# Designing a Minibinder for a Green Algal Glutaredoxin

The target is a glutaredoxin domain-containing protein from Chlorophyta, the green algae.

Target sequence, possibly a single domain: MPKPEVADYINKLIKENPVMVFSKSYCPACSRAKRAITGTKGGPEKMKVLEMDGLPECDDLQDELLSMTGGRTVPRVFIGGKFVGGGDETAALARAGKLEAMIAAA

Starting minibinder, 86 residues: MTEAERQAFEEYILEKMKANLREEFEEYPTEEERKAIVLEYAAYMEKDSDVLSPELRRRFYAFAAEQKDVSLEALLALIDEYRASQ

A model of the two together, with the target as the first chain:
Amino acid sequence: MPKPEVADYINKLIKENPVMVFSKSYCPACSRAKRAITGTKGGPEKMKVLEMDGLPECDDLQDELLSMTGGRTVPRVFIGGKFVGGGDETAALARAGKLEAMIAAA
Amino acid sequence: MTEAERQAFEEYILEKMKANLREEFEEYPTEEERKAIVLEYAAYMEKDSDVLSPELRRRFYAFAAEQKDVSLEALLALIDEYRASQ
Repeated sequence: MPKPEVADYINKLIKENPVMVFSKSYCPACSRAKRAITGTKGGPEKMKVLEMDGLPECDDLQDELLSMTGGRTVPRVFIGGKFVGGGDETAALARAGKLEAMIAAA
Repeated sequence: MTEAERQAFEEYILEKMKANLREEFEEYPTEEERKAIVLEYAAYMEKDSDVLSPELRRRFYAFAAEQKDVSLEALLALIDEYRASQ
């Protein structure tokens, strides 16, 4: 069961950061998502990354992200307060030429 | 960095990768998805690693190509066999 303080923390990060990436170290999909975002104009300035695997709350964070998004794996990417997907979906948005405009509007 | 430092970082990275693989194989259980994951890790080793061995990368590519059913247990064993061979 998700803990309310964990949900509040995740929601705060999502609201405060135009691009929010929940990540783990040494994860290829996370690296690909970050590169897609930082390759856009505005992406580096708007992106916040939380590396969860170094936190004691990691399992609690992932449980809440599972509840919110339908998936426990990383990355979990939010733009403008909305879940846009993991690494594959973020890369697909970049290939479609949509990612930069979404970040600009965020 | 020294070779001792490189080996220590490699061990640390491999443990992180094993943990990530366990989660990914649970969420993406089809054979096609599992093979795609293995290939993504091999590509990551190619592009992002001063620390990870080309030999591990080659073993990942071979594993994906030769296995009809890519299992988590076999993949984790492959990583452990590589570590023991160092």

The target's site combines loops with neighbouring helices. Tyr26 and Pro28 offer rings for nonpolar contact, Lys24, Arg32, Arg35 and Arg72 carry positive charge, and the loop around Thr73 offers hydrogen bonds. The binder meets this surface with helices 1 and 2.

Every structure and outcome here is computed rather than measured. Each mutant is made from, and compared with, the best design so far, called the incumbent. All mutations are in the binder.

## Mutant 1

Problem: What do Glu24→Arg and Glu27→Leu, both in helix 1, do together?

Solution: Computed binding goes down sharply. Glu24 only grazes target Thr73, whereas Glu27 hydrogen-bonds to that threonine and to the backbone of target Arg72 and Thr73. Leucine's side chain cannot do this, but the mutant has no reliable placement, and either mutation could be responsible.

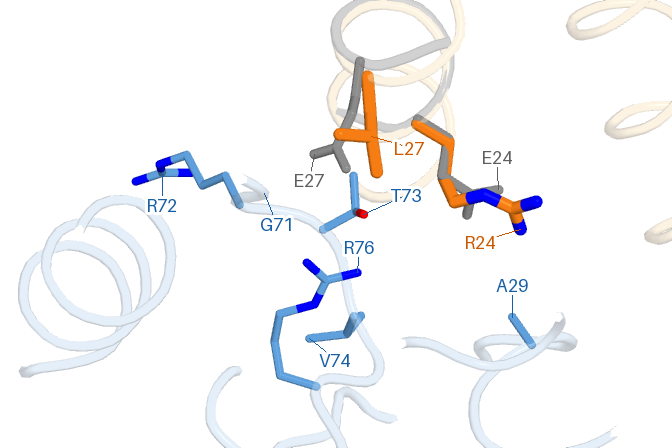
Glu24→Arg and Glu27→Leu overlaid on the incumbent's pose near target Arg72 and Thr73, with old side chains gray, new ones orange and target residues blue. The close-ups each come from a single predicted structure, whose polar contacts are dashed; the discussion ignores those that don't recur across predictions.

## Mutant 2

Problem: How does Ile13→Met in helix 1 fare?

Solution: It sends computed binding down. Ile13 rests against target Tyr26. Longer, more flexible methionine may fit that ring less well, though its position is uncertain.

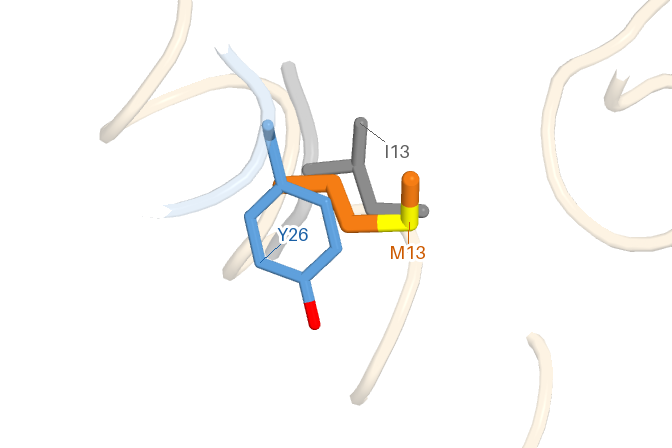
Ile13→Met beside target Tyr26.

## Mutant 3

Problem: What follows from Glu23→Leu in helix 1 with Tyr44→Phe in helix 2?

Solution: Computed binding drops steeply. Glu23 forms salt bridges with target Lys24 and Arg72 and hydrogen-bonds to target Gln62, while Tyr44 lies against target Pro28. Losing the charge seems more disruptive than losing a hydroxyl, but this pair cannot separate the effects.

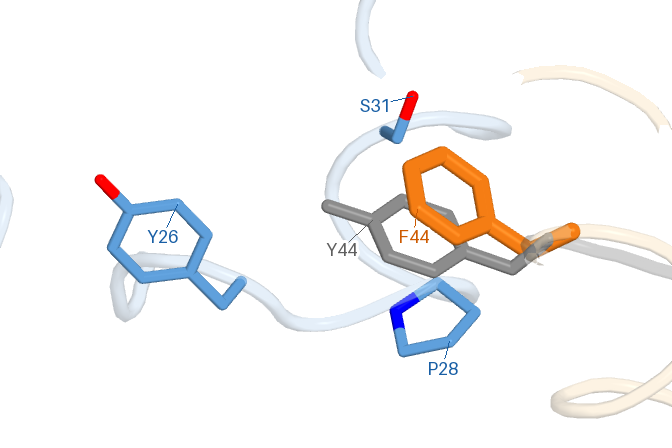
Tyr44→Phe overlaid on the incumbent's pose near target Tyr26 and Pro28.

## Mutant 4

Problem: What about Glu27→Met together with Glu40→Tyr in helix 2?

Solution: The pair takes computed binding far down. Glu40 touches target Pro28 and forms a salt bridge with target Arg32. Tyrosine lacks that charge, and methionine cannot reproduce Glu27's hydrogen bonds, so both may contribute.

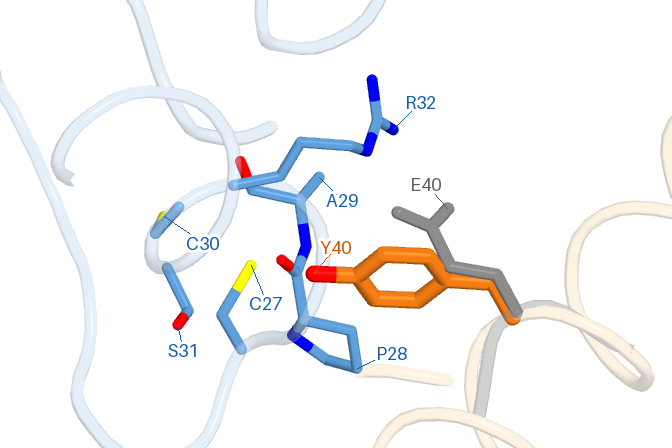
Glu40→Tyr overlaid on the incumbent's pose near target Pro28 and Arg32.

## Mutant 5

Problem: What does Glu23→Met do alone?

Solution: Computed binding falls a long way. Methionine has similar reach but no charge to offer target Lys24 and Arg72, suggesting that filling the space is insufficient.

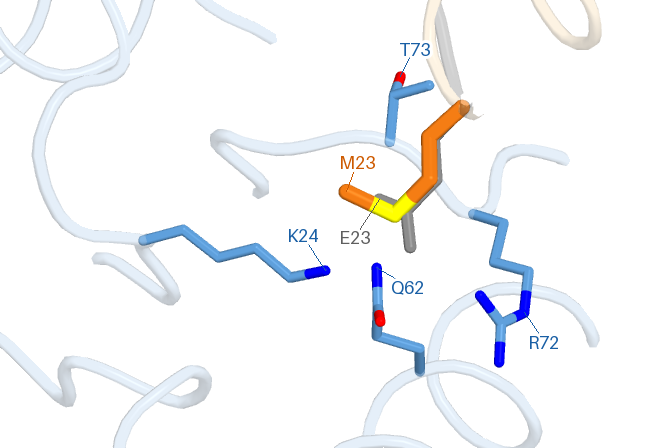
Glu23→Met overlaid on the incumbent's pose near target Lys24, Gln62 and Arg72.

## Mutant 6

Problem: Which way does Glu23→Pro move the prediction?

Solution: Computed binding goes far down. Proline removes the acid facing target Arg72 and, lacking a backbone amide hydrogen, may also distort helix 1.

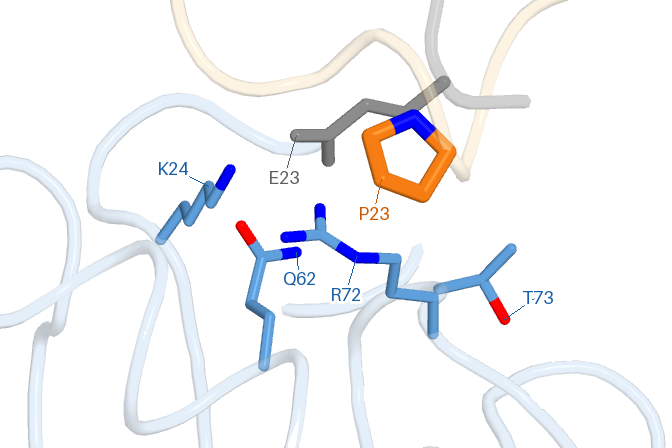
Glu23→Pro near target Lys24, Gln62 and Arg72.

## Mutant 7

Problem: What happens with Glu23→Gln?

Solution: There is a large fall in computed binding. Glutamine keeps glutamate's shape and can form hydrogen bonds, but not salt bridges. This close comparison points to the negative charge as the feature that matters.

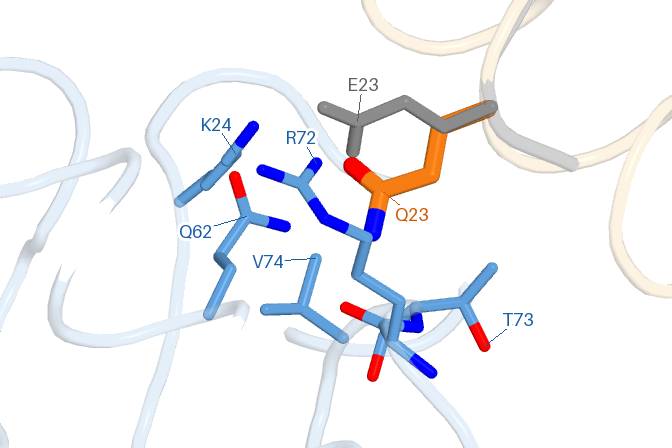
Glu23→Gln overlaid on the incumbent's pose near target Lys24, Gln62 and Arg72.

## Mutant 8

Problem: How does the design respond to Glu40→Met?

Solution: Its computed binding goes down heavily. Methionine could in principle still touch target Pro28, so the lost salt bridge to target Arg32 is the likelier cause.

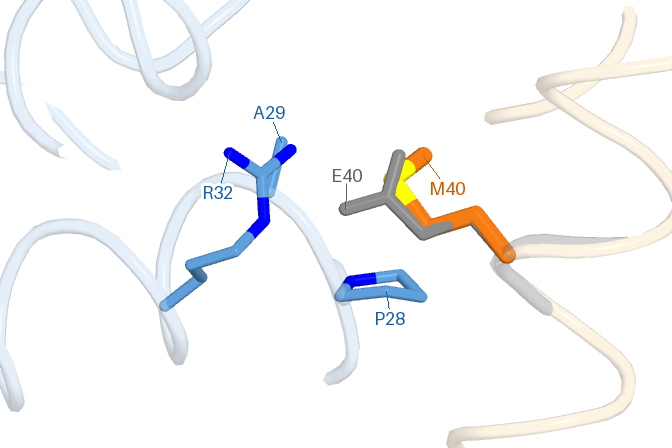
Glu40→Met overlaid on the incumbent's pose near target Pro28 and Arg32.

## Mutant 9

Problem: What is the effect of Tyr41→Phe in helix 2?

Solution: Computed binding drops sharply. Tyr41 leans on target Pro28, and phenylalanine keeps the ring while shedding only the hydroxyl. That hydroxyl has no modelled hydrogen bond to the target, so the contacts leave this result unexplained.

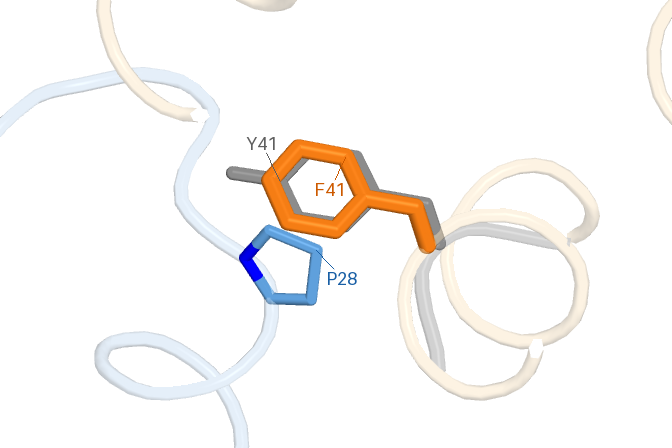
Tyr41→Phe overlaid on the incumbent's pose beside target Pro28.

## Mutant 10

Problem: Where does Ile13→Trp lead?

Solution: It pulls computed binding far down. Tryptophan may be too bulky for isoleucine's place beside target Tyr26, although there is no dependable structure to confirm a clash.

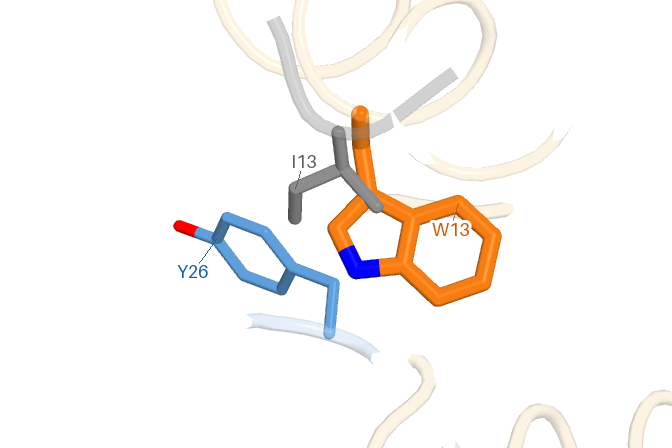
Ile13→Trp beside target Tyr26.

## Mutant 11

Problem: What does Tyr44→Trp do?

Solution: Computed binding goes up, and this mutant becomes the incumbent. Tyrosine touches only target Pro28, while tryptophan keeps that contact and also reaches target Tyr26. Its broader ring system probably covers more of this nonpolar patch, shielding it from water.

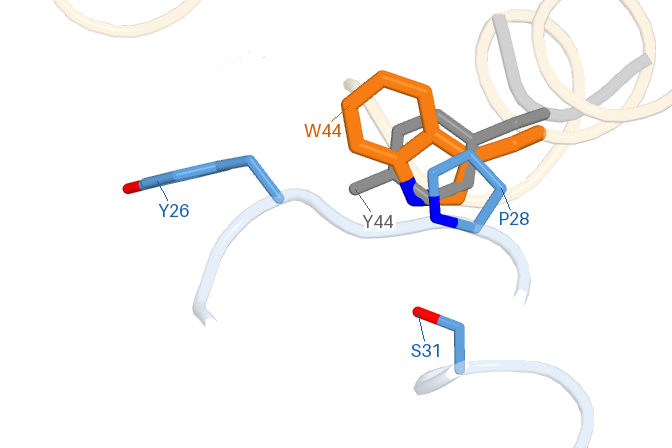
Tyr44→Trp near target Tyr26, Pro28 and Ser31.

## Mutant 12

Problem: With Trp44 carried forward, how do Ile13→Ala and Glu23→Ser fare?

Solution: Together they send computed binding steeply down. Alanine offers target Tyr26 less surface, and serine cannot form salt bridges. The earlier single mutations at binder position 23 make serine a plausible cause, but alanine's share is unknown.

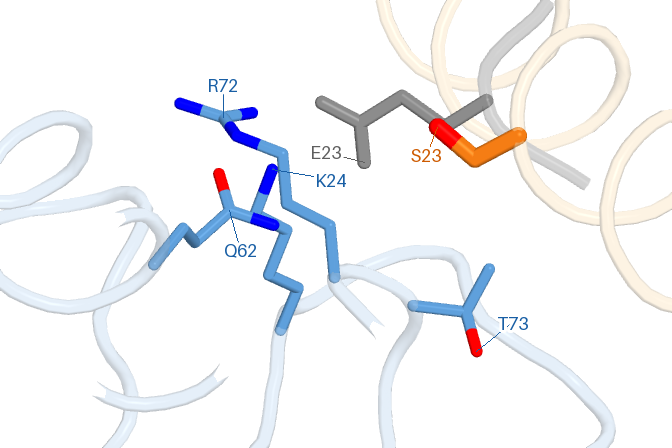
Glu23→Ser near target Lys24, Gln62 and Arg72.

## Mutant 13

Problem: What comes of Ile13→Asn?

Solution: Computed binding goes down by a wide margin. Asparagine brings a polar amide to the spot where isoleucine meets target Tyr26. Burying such a group without hydrogen-bond partners is costly, which may explain the loss.

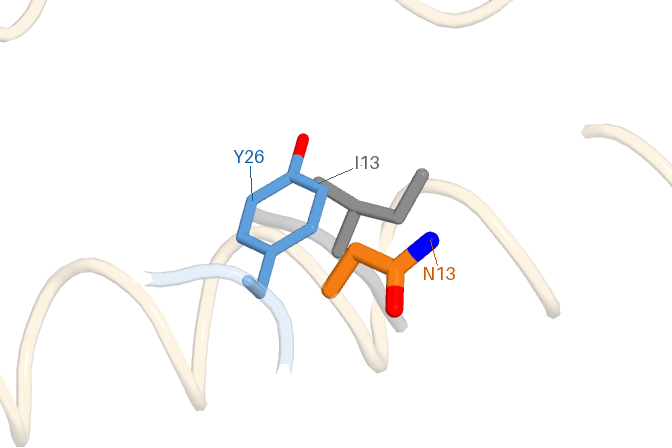
Ile13→Asn beside target Tyr26.

## Mutant 14

Problem: What does Glu27→Leu do on its own?

Solution: It drives computed binding far down. Glu27's hydrogen bonds to the target's Arg72–Thr73 loop probably anchor this part of helix 1, and a hydrocarbon side chain cannot replace them. The loss in mutant 1 therefore need not have depended on Glu24→Arg.

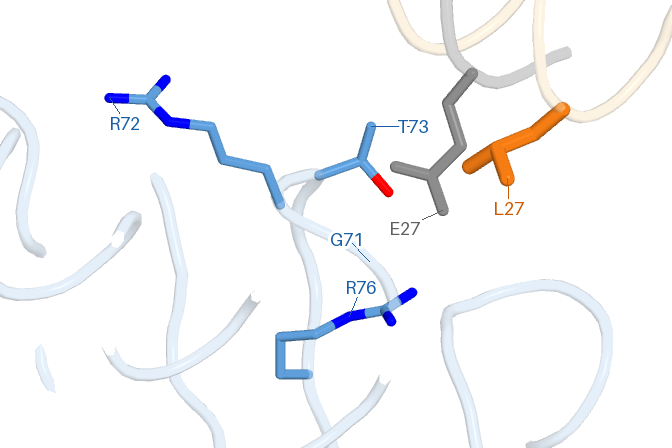
Glu27→Leu near target Gly71, Arg72, Thr73 and Arg76.

## Mutant 15

Problem: What happens with Glu23→Asp?

Solution: Computed binding goes up sharply, and Asp23 joins Trp44 in the incumbent. Aspartate keeps the hydrogen bond to target Gln62 and the salt bridge to target Arg72, and now also nestles against that arginine. The bridge to target Lys24 disappears, so it seems dispensable. The shorter acid may fit more snugly and give up less flexibility on binding.

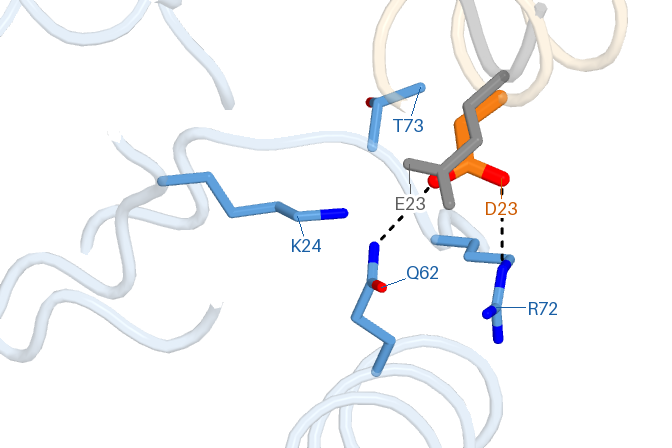
Glu23→Asp near target Lys24, Gln62 and Arg72.

## Mutant 16

Problem: How does Asp23→Ile compare?

Solution: Computed binding falls steeply. Isoleucine can neither pair with the charge of target Arg72 nor hydrogen-bond to target Gln62, consistent with a need for an acid here.

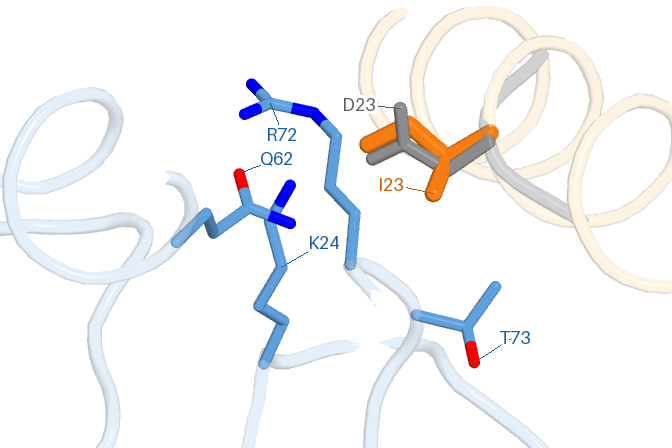
Asp23→Ile overlaid on the incumbent's pose near target Gln62 and Arg72.

## Mutant 17

Problem: What follows from Ile13→Ala with the loop mutation Asp69→Glu?

Solution: Computed binding goes up, and both mutations are kept. Alanine still touches target Tyr26, while binder residue 69 has no lasting target contact before or after. Alanine's small size and preference for helices may help, but neither mutation is tested alone, so neither can take the credit.

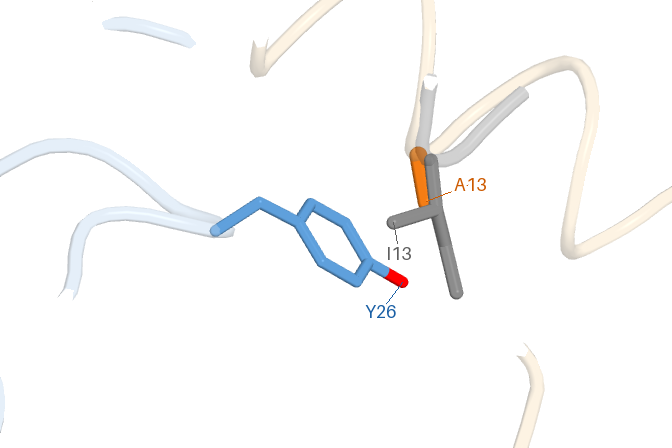
Ile13→Ala beside target Tyr26.

## What the target asks of a binder

Mutant 17 is the best design overall. It carries Ile13→Ala, Glu23→Asp, Tyr44→Trp and Asp69→Glu, with a confidently predicted interface and computed binding far above that of the start.

Final sequence: MTEAERQAFEEYALEKMKANLRDEFEEYPTEEERKAIVLEYAAWMEKDSDVLSPELRRRFYAFAAEQKEVSLEALLALIDEYRASQ

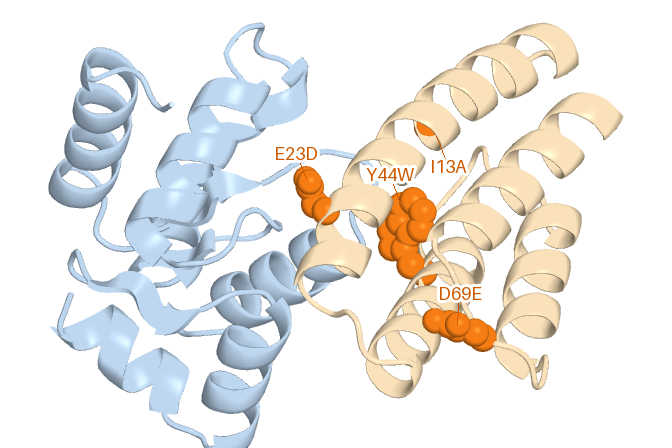
The final complex, with the target pale blue, the binder pale orange and side chains that differ from the start as orange spheres.

The predictions favor nonpolar cover for target Tyr26 and Pro28. Binder Tyr12 and Ala13 meet the tyrosine, binder Tyr41 meets the proline, and the broad Trp44 spans both. Position 13 appears to suit a compact nonpolar side chain such as alanine or isoleucine.

Around this patch, the predictions favor binder acids: a short Asp23 facing target Arg72 and Gln62, Glu40 facing target Arg32, and Glu27 holding the target's Thr73 loop and, in the final model, pairing with target Arg76. Binder Lys16 and Asn20 hydrogen-bond to the target backbone, and binder Asp48 pairs with target Arg35, though no mutant tests their importance.

The changes the predictions disfavor are uncharged residues at binder positions 23, 27 and 40, long, bulky or polar side chains at 13, and phenylalanine in place of Tyr41.